# Designing an antibody against a bacterial Mrr domain protein

The target is a bacterial restriction endonuclease type IV Mrr domain-containing protein.

Target sequence: MSKHESWRTRQYWKEVGGLLIEEFYAVRRSDKNNTAGRHIDGVIVLGEKEQIAKSSVYDLQGKDIIVIQTKASRLGMYLMGQAFFSRELMKRFKPNSIRVVAICKQSDVEMEKLCAEHNIQVVVIPDK

Starting antibody Fv, numbered sequentially along each chain: VH: QITLKESGPTLVKPTQTLTLTCTFSGFPPSPDIIIMSWIRQPPGKALEWLASIPNKYDKFYNPSLKSRLTVTKDTSKNQVVLTMTNMDPVDTATYYCARPQKQAFTYWGQGTLVTVSS VL: DIQMTQSPSSLSTSVGDRVTITCRASQDIRYQLAWYQQKPGKAPKLLIYDADTLRSGVASRFSGSGSGTDFTFTISSLQPEDVATYFCQQQRFDTATFGQGTKLEIK

Here is the predicted structure of the unmutated complex.
């Protein structure tokens, strides 16, 4: 996650609270199983005290979580795809609930409508 | 500094629709990350959360009142609007807008008393 | 749908005394609990969030503890200006529920 992406993710987290896990290691790399490693830009665990951690492993079972993907660019299909499939990847950890947030620099009316139809919350954080 | 102010009618007749506006200022880098909530308090009674709106598409309502409530957000005007249909005398309360942060309501407007009577 | 049960409903005690108020949640809410002070005719004031974190600018005589379902709010030494109603609040599943309040008076 770039400096500009990390800054945006943390601005959102400062409003929401809870535990922010940056660069959550959602899928373990396995050459044997032809699987690339996958990291999620941010996972907020609600109900925890405010803190930041960088961890590849955290027990998310039964937790209410927010899955975050961030780009320092306009809302587009690449970010939307990352957000959509990050929700699907996170189901393996059996959280109680998952909300999905796509953080971008600038929105797009048509893409926002599509995000809403798929329960992806769009958050716009412009450059400073 | 975040500031919040409720505006709207103070007297409503039974069956009418209440419309309240919350005007906010002093917001962070983006109005899109500011969540606004509506909370009411009948005289001498407990606070009751009504609705929250993080953005123009996502809205959360108190399940017991959901059919009567509509909340909208206009970030260009720094306003959140609550509409509550079919008002009844039991809905007489002070209505607050509030800003949730960190899973708590950190900022509150001064409140507006809405009386529902004939 | 999470219910908050607060006790006692009212309390009368002396300046300098320790005050203890409790809230019980019907479900595990972990640390998602806040405490508020409300004086007559005024909006509520947030004192404590995340169960035990004191809001900046709030006097150190106020404290909170607990997690899960059982929570405690304490005033270590009651002051005259602390006469108010105190209540807890939880926010889980994008909904919020408030306790019914504890009216605190000075003898």
């Amino acid at each position: 996650m770039s400096k500009h992406e990390s800054w945006r993710t943390r601005q959102y987290w400062k409003e929401v609270g809870g535990l922010l896990i940056e660069e959550f290691y959602a899928v373990r790399r396995s050459d044997k199983n032809n699987t690339a490693g996958r990291h999620i830009d941010g996972v907020i665990v609600l109900g925890e005290k405010e803190q930041i951690a960088k961890s590849s492993v955290y027990d998310l079972q039964g937790k209410d979580i927010i899955v975050i993907q961030t780009k320092a660019s306009r809302l587009g299909m690449y970010l939307m795809g990352q957000a959509f499939f990050s929700r699907e990847l996170m189901k393996r950890f059996k959280p109680n609930s998952i909300r999905v947030v796509a953080i971008c620099k600038q929105s797009d009316v048509e893409m926002e409508k599509l995000c809403a139809e798929h329960n992806i919350q769009v958050v716009v954080i412009p450059d400073k | 500094q975040i500031t919040l102010k409720e505006s709207g009618p103070t007297l409503v007749k039974p069956t009418q629709t209440l419309t309240l506006t919350c005007t906010f200022s002093g917001f962070p880098p983006s109005p899109d990350i500011i969540i606004m909530s509506w909370i009411r308090q009948p005289p001498g009674k407990a606070l009751e959360w009504l609705a929250s709106i993080p953005n123009k598409y996502d809205k959360f309502y108190n399940p017991s009142l959901k059919s009567r409530l509509t909340v909208t957000k206009d970030t260009s005007k720094n306003q959140v609007v609550l509409t509550m249909t079919n008002m009844d005398p039991v809905d007489t309360a002070t209505y607050y807008c509030a800003r949730p942060q960190k899973q708590a309501f950190t900022y509150w407007g001064q409140g507006t008393l809405v009386t529902v009577s004939s | 749908d999470i219910q908050m049960t607060q006790s006692p409903s009212s309390l009368s005690t002396s300046v300098g005394d320790r005050v203890t108020i409790t809230c019980r949640a019907s479900q595990d809410i972990r640390y998602q609990l806040a405490w508020y002070q409300q004086k007559p005719g005024k909006a509520p004031k947030l004192l404590i969030y995340d169960a035990d974190t004191l809001r900046s600018g709030v006097a150190s005589r106020f404290s909170g503890s607990g997690s899960g379902t059982d929570f405690t709010f304490t005033i270590s030494s009651l002051q005259p200006e602390d006469v108010a109603t105190y209540f807890c609040q939880q926010q889980r599943f994008d909904t919020a529920t408030f306790g019914q309040g504890t009216k605190l008076e000075i003898k």

Every structure and binding outcome described here is a computed prediction rather than a measurement.

1. Q: Suppose someone swaps in light R30S. Is that a predicted upgrade over the starting design, our first reference? A: No, a downgrade. In CDR-L1, the arginine forms a salt bridge with target E48 and lies against target G47 and the like-charged K63. Serine hydrogen bonds to the G47 backbone, but that apparently does not make up for the lost bridge and a looser fit between light D50 and target K49.

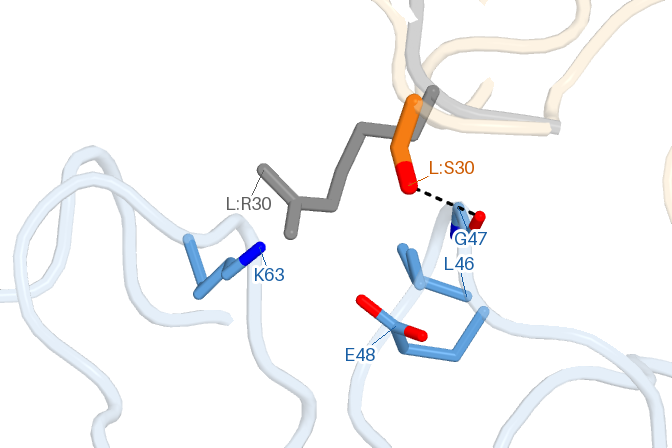
Light R30S, with the old side chain gray, the new one orange, and target L46, G47, E48 and K63 blue. Throughout, dashed lines are the polar contacts of just the one model drawn; some don't hold up in repeat predictions, and the text doesn't count them.

2. Q: Is predicted binding better after heavy I33K + heavy K102G, or not? A: It's far worse. In the reference, I33 in CDR-H1 nestles against target E15, V123 and I125, while K102 in CDR-H3 makes a backbone hydrogen bond with target E15 and a salt bridge with target E50. The mutant cannot be placed reliably. Putting a charge on a partly hydrophobic patch and deleting the bridge are both plausible causes.

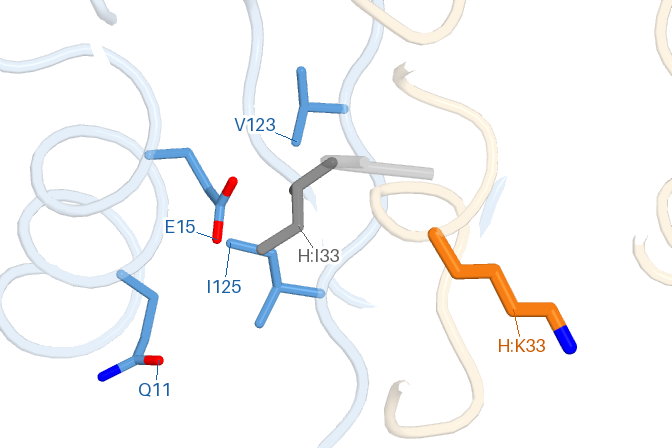
Heavy I33K laid onto the earlier design's pose, beside target Q11, E15, V123 and I125.

3. Q: Is the light D52F mutant expected to bind more weakly than the reference, or more strongly? A: More weakly, most likely. This CDR-L2 aspartate forms a salt bridge with target K49, whereas phenylalanine can only lean on the lysine. Nearby, light D50 loses its hold on target K49 and E50. The heavy chain both gains and loses contacts, but the simplest reading is that K49 prefers a polar partner.

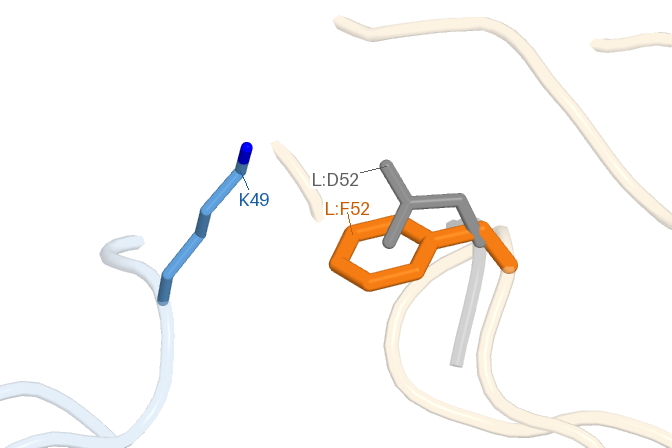
Light D52F beside target K49.

4. Q: Is heavy K102V + light D50Q predicted to improve on the reference? A: No, it is a large step backward. Both original residues engage the same target loop: K102 pairs with the charge of E50, and D50 in CDR-L2 touches K49 and hydrogen bonds to the E50 backbone. Both replacements are neutral, which may undo that arrangement, but no dependable model of the complex emerges to show how.

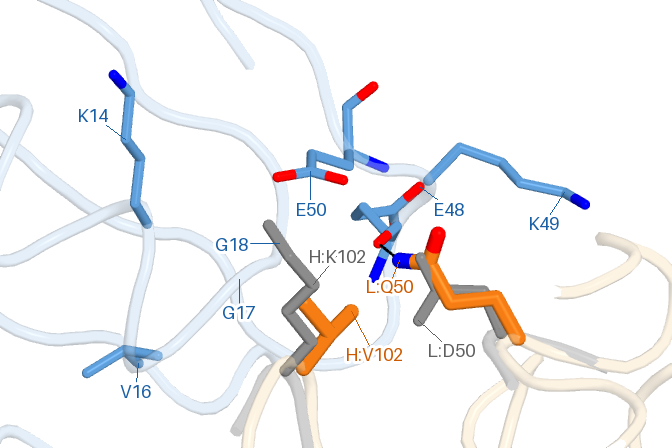
Heavy K102V + light D50Q among target residues including K14, V16, K49 and E50.

5. Q: What is the expected binding outcome of light D52W? A: Probably diminished binding. Like phenylalanine, tryptophan rests against target K49 without replacing the salt bridge, and light D50 again lets go of target K49 and E50. Light Y31 also loses its backbone hydrogen bond with target G47. An aromatic ring here seems to unsettle its neighbours.

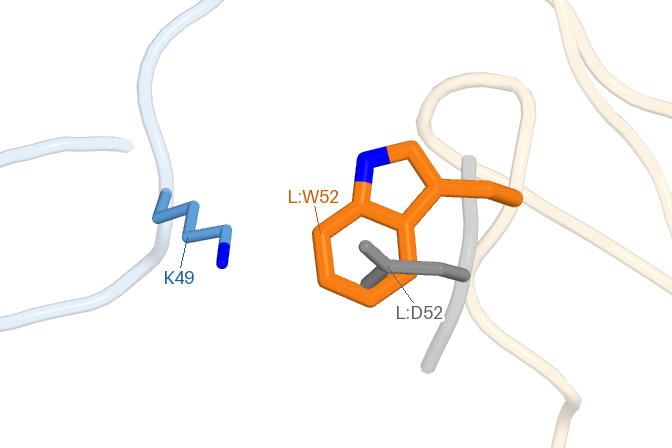
Light D52W beside target K49.

6. Q: Suppose heavy F60E goes in. Would that be an upgrade for predicted binding? A: No, more of a wash, and the reference stays. This CDR-H2 phenylalanine only grazes target R99. Glutamate could in principle pair with that arginine, but it makes no lasting contact, so little seems lost or gained.

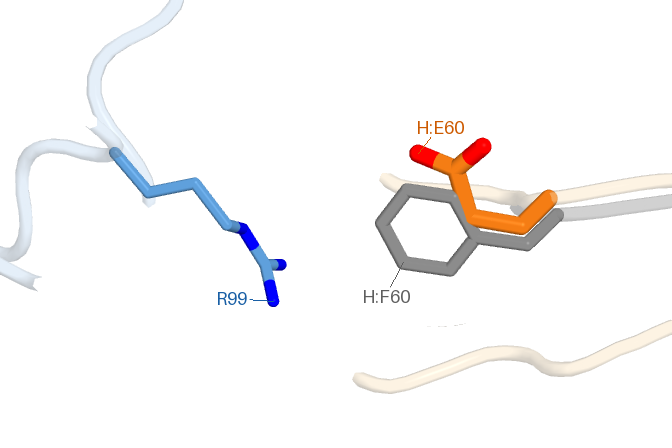
Heavy F60E near target R99.

7. Q: Is modelled binding better after heavy K56E, or not? A: Better, yes, and this becomes the reference. The CDR-H2 lysine just brushes target E112, and glutamate has no steady partner, so direct contacts don't explain the gain. The loop may simply sit better: heavy P54 now meets target Q121, heavy N55 hydrogen bonds to the target V122 backbone, and heavy Y57 reaches target K113.

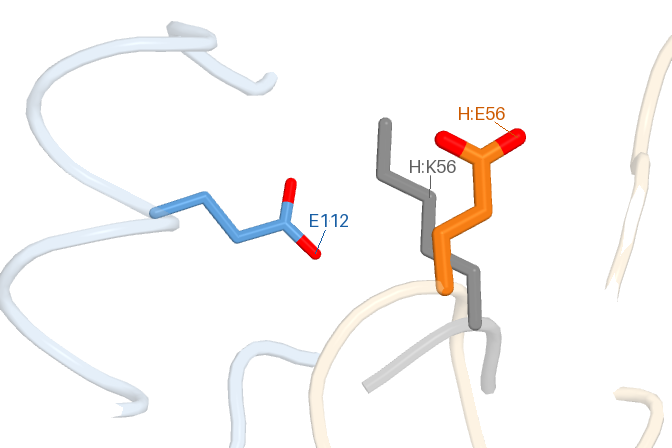
Heavy K56E near target E112.

8. Q: Would heavy P54E + heavy R99L be predicted to bind more weakly than the reference, or more strongly? A: Far more weakly, most likely. In the reference, P54 in CDR-H2 sits against target Q121, and heavy R99 in CDR-H3 forms a salt bridge with target E15. The mutant's position on the target is uncertain. Losing the bridge, the proline's rigidity or both could be responsible.

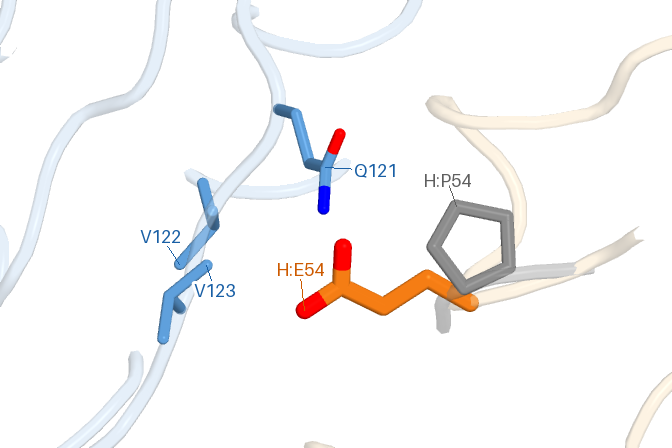
Heavy P54E laid onto the earlier design's pose, beside target Q121, V122 and V123.

9. Q: Is heavy Y57N + light Q32R predicted to be an improvement? A: No, a large step backward. The Y57 ring in CDR-H2 lies along target helix residues E112 and K113, and Q32 in CDR-L1 fits against target G47. Asparagine offers less surface and arginine may crowd the target loop, although without a trustworthy model of this complex both explanations are guesses.

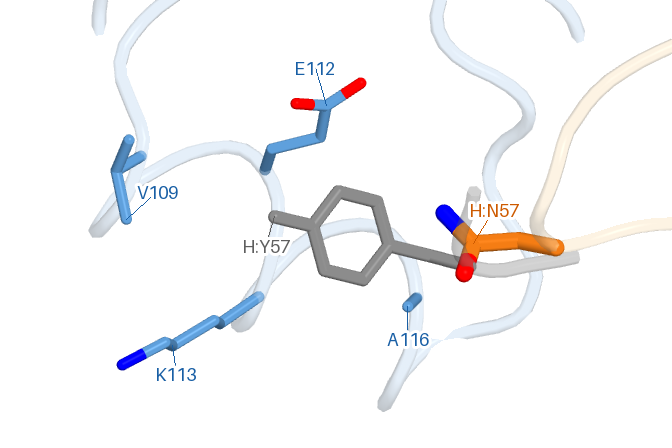
Heavy Y57N beside target V109, E112, K113 and A116.

10. Q: What is the expected outcome of heavy Q103S + light D50N + light D52T? A: Probably diminished binding. Q103 in CDR-H3 touches target L46 and hydrogen bonds to the target backbone at V16, G47 and E48, while the shorter serine only skims V16. In CDR-L2, N50 keeps faint contact with target E48 and E50, and T52 gives up the bridge to target K49. The thinner polar network is the likely cost, though no single substitution can be blamed.

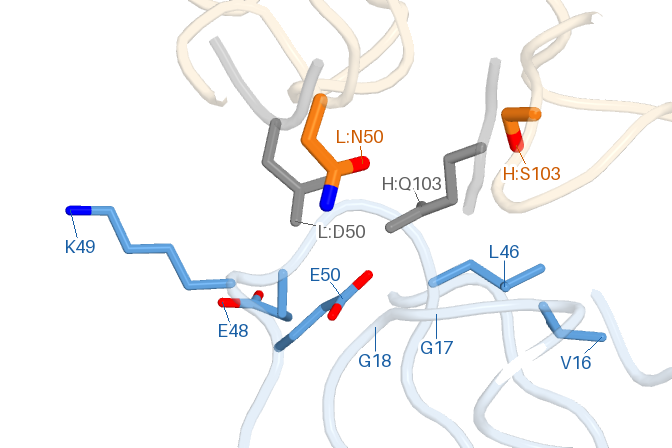
Heavy Q103S + light D50N among target residues including V16, L46, E48, K49 and E50.

11. Q: Suppose someone swaps in light F93R. Is that a predicted upgrade? A: No, a downgrade. This CDR-L3 phenylalanine settles among target L46, D64, I65, I66, S97 and R99, and arginine retains only S97. A partly hydrophobic site with an arginine of its own is probably a poor home for another positive charge.

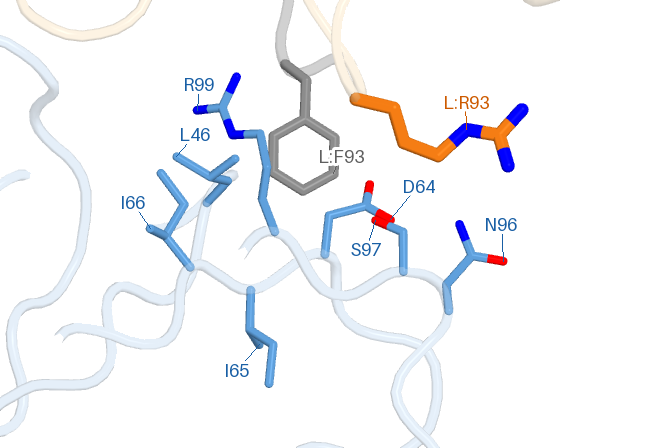
Light F93R among target residues including L46, D64, I66, S97 and R99.

12. Q: Is computed binding better after light D52Q, or not? A: Not better; about unchanged, so the reference keeps D52. Glutamine trades the salt bridge with target K49 for a hydrogen bond and close contact. Set beside the aromatic mutants, this suggests that a polar partner for K49 is enough, even without a charge.

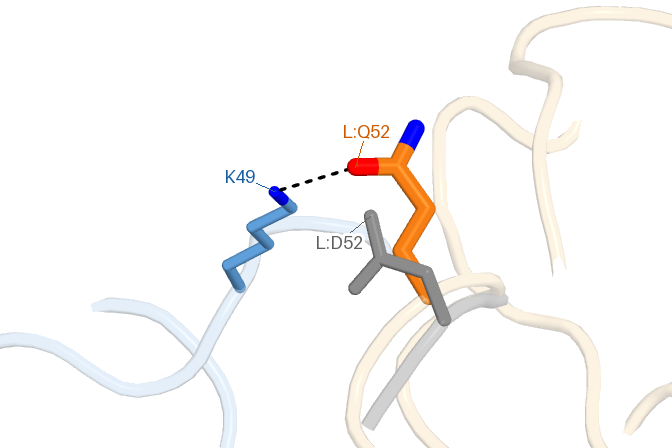
Light D52Q beside target K49.

13. Q: Is heavy I33L + heavy D58Y expected to bind more weakly than the reference, or more strongly? A: More strongly, most likely, and both substitutions carry forward. Leucine keeps target E15 and I125 while exchanging V123 for Y12, and neighbouring heavy D32 picks up target V123 and the V124 backbone. In CDR-H2, tyrosine spreads across target N119, I120 and Q121, where aspartate met only Q121. Either change could be improving the fit.

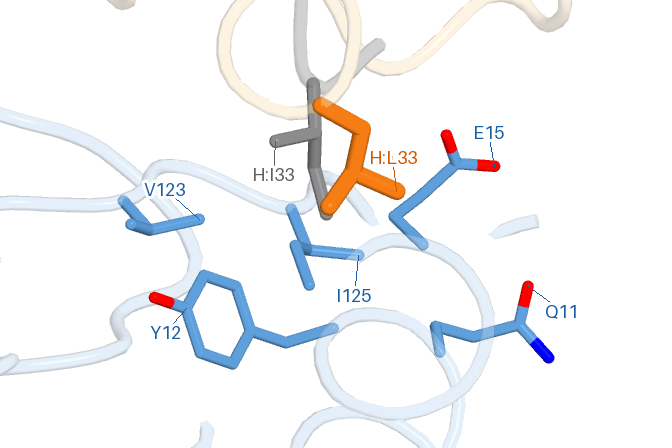
Heavy I33L beside target Q11, Y12, E15, V123 and I125.

14. Q: What is the expected outcome of heavy N55E + heavy F60N? A: Probably greatly diminished binding. N55 in CDR-H2 hydrogen bonds to target E112 and the V122 backbone. Glutamate keeps the V122 bond and touches target Q121, but sets a negative charge beside E112. N60 loses the ring's contact with target R99. Repulsion is the likelier culprit, since heavy F60E is tolerated in an earlier reference, but this pair doesn't isolate it.

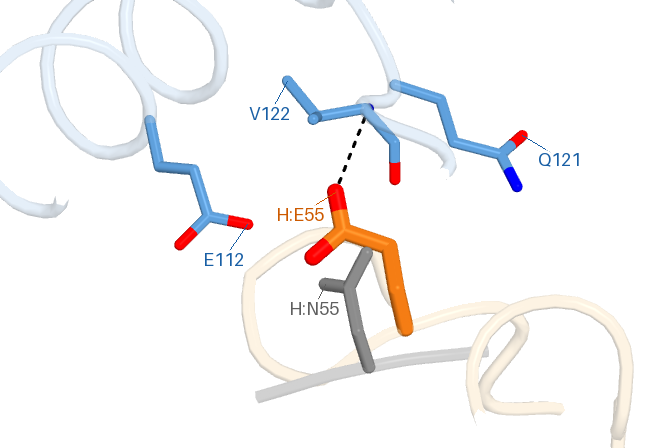
Heavy N55E beside target E112, Q121 and V122.

15. Q: Suppose heavy S30P + light F93A go in. Would that upgrade predicted binding? A: Yes, an upgrade, and the new reference. In CDR-H1, proline sits snugly against target I125 and P126, which serine only grazed. Alanine gives up the ring's contacts with target L46 and R99 and hardly reaches D64, while light R92 gains a hydrogen bond to the target G62 backbone. The proline may outweigh the lost ring, or alanine may be tolerated where arginine is not.

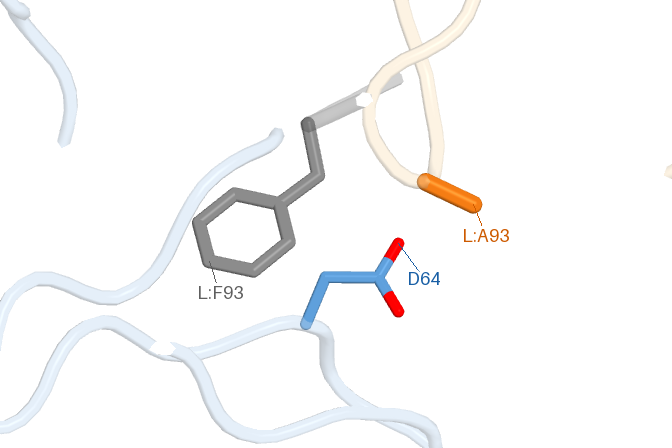
Light F93A near target D64, with the old binder laid onto the new pose.

16. Q: Is predicted binding better after heavy P29G + heavy P100L + light R30G, or not? A: Better, yes, and all three join the reference. Neither heavy position, in CDR-H1 and CDR-H3, steadily touches the target before or after. Light G30 loses the bridge to target E48, but also removes a positive charge near target K63. Elsewhere, heavy Y58 gains contact with target R99 and a hydrogen bond to target N119, and light Y31 meets E48. The substituted residues' own contacts don't explain the gain, which may come from altered loop shapes.

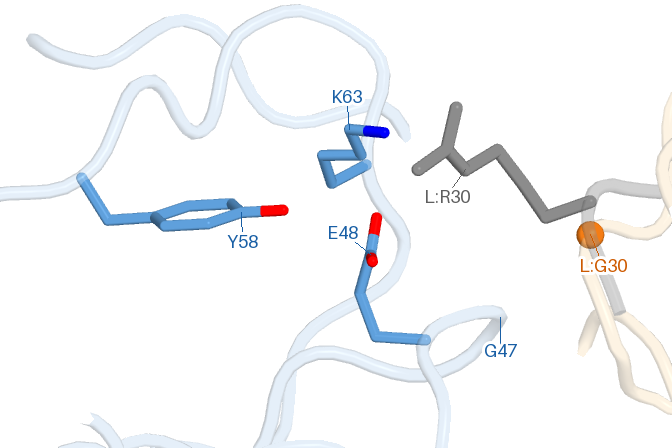
Light R30G with target G47, E48, Y58 and K63.

17. Q: Is heavy K102W + light Q32Y + light D50E expected to bind more weakly than the reference, or more strongly? A: Far more weakly, most likely. Tryptophan keeps the backbone bond with target E15 but loses the bridge to target E50 and the bond to target K14. Light E50 lacks aspartate's bridge to target K49 yet stays near the like-charged target E50. Tyrosine adds a hydrogen bond to the target G18 backbone, but the antibody shifts, and heavy Y58 and light D94 no longer rest against target R99. The broken charge pairs plausibly contribute.

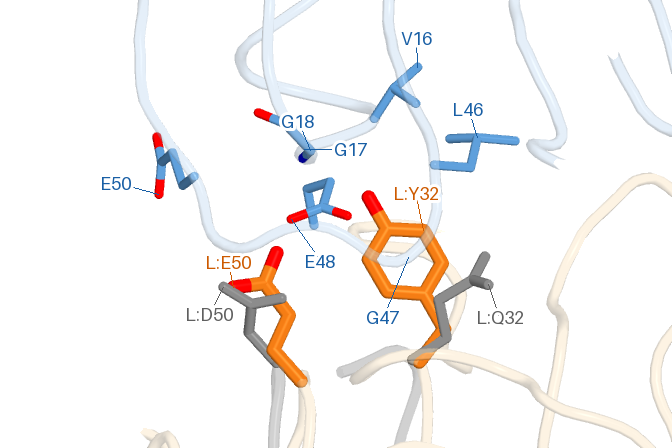
Light Q32Y + light D50E among target residues including G18, L46, G47 and E50.

The best design is mutant 16, predicted to bind far better than the start, with a confidently modelled interface. It carries heavy P29G + S30P + I33L + K56E + D58Y + P100L and light R30G + F93A.

Final sequence: VH: QITLKESGPTLVKPTQTLTLTCTFSGFPGPPDLIIMSWIRQPPGKALEWLASIPNEYYKFYNPSLKSRLTVTKDTSKNQVVLTMTNMDPVDTATYYCARLQKQAFTYWGQGTLVTVSS VL: DIQMTQSPSSLSTSVGDRVTITCRASQDIGYQLAWYQQKPGKAPKLLIYDADTLRSGVASRFSGSGSGTDFTFTISSLQPEDVATYFCQQQRADTATFGQGTKLEIK

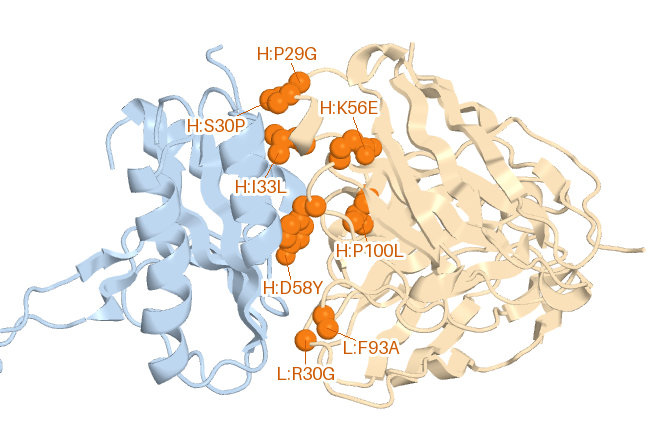
The final complex, with the target pale blue, the binder pale orange and side chains that differ from the start as orange spheres.

So what does this target want? The predictions favor polar, charge-matched partners for target E15 and the target loop from G47 to E50. Heavy R99 and Q101 hold E15, heavy K102 pairs with E50, light Y31 and Q32 line the loop, and light D50 and D52 engage K49, with glutamine an acceptable alternative at light 52. Light R92 and D94 add salt bridges to target D64 and R99.

Along the target stretch from E112 to P126, the predictions favor close-fitting hydrophobic and aromatic side chains: proline at heavy 30, leucine at heavy 33 and tyrosines at heavy 57 and 58. A neutral hydrogen bond donor suits heavy 55, and glutamate beats lysine at heavy 56 despite having no steady contact.

The predictions argue against aromatic rings at light 52 and arginine at light 93. Replacing heavy R99, Y57 or K102 or light D50, or putting a charge at heavy 33 or 55, also looks risky, though that evidence comes from combined substitutions. Small residues at light 30 and 93 are favored only as parts of combinations, and serine alone at light 30 fares worse.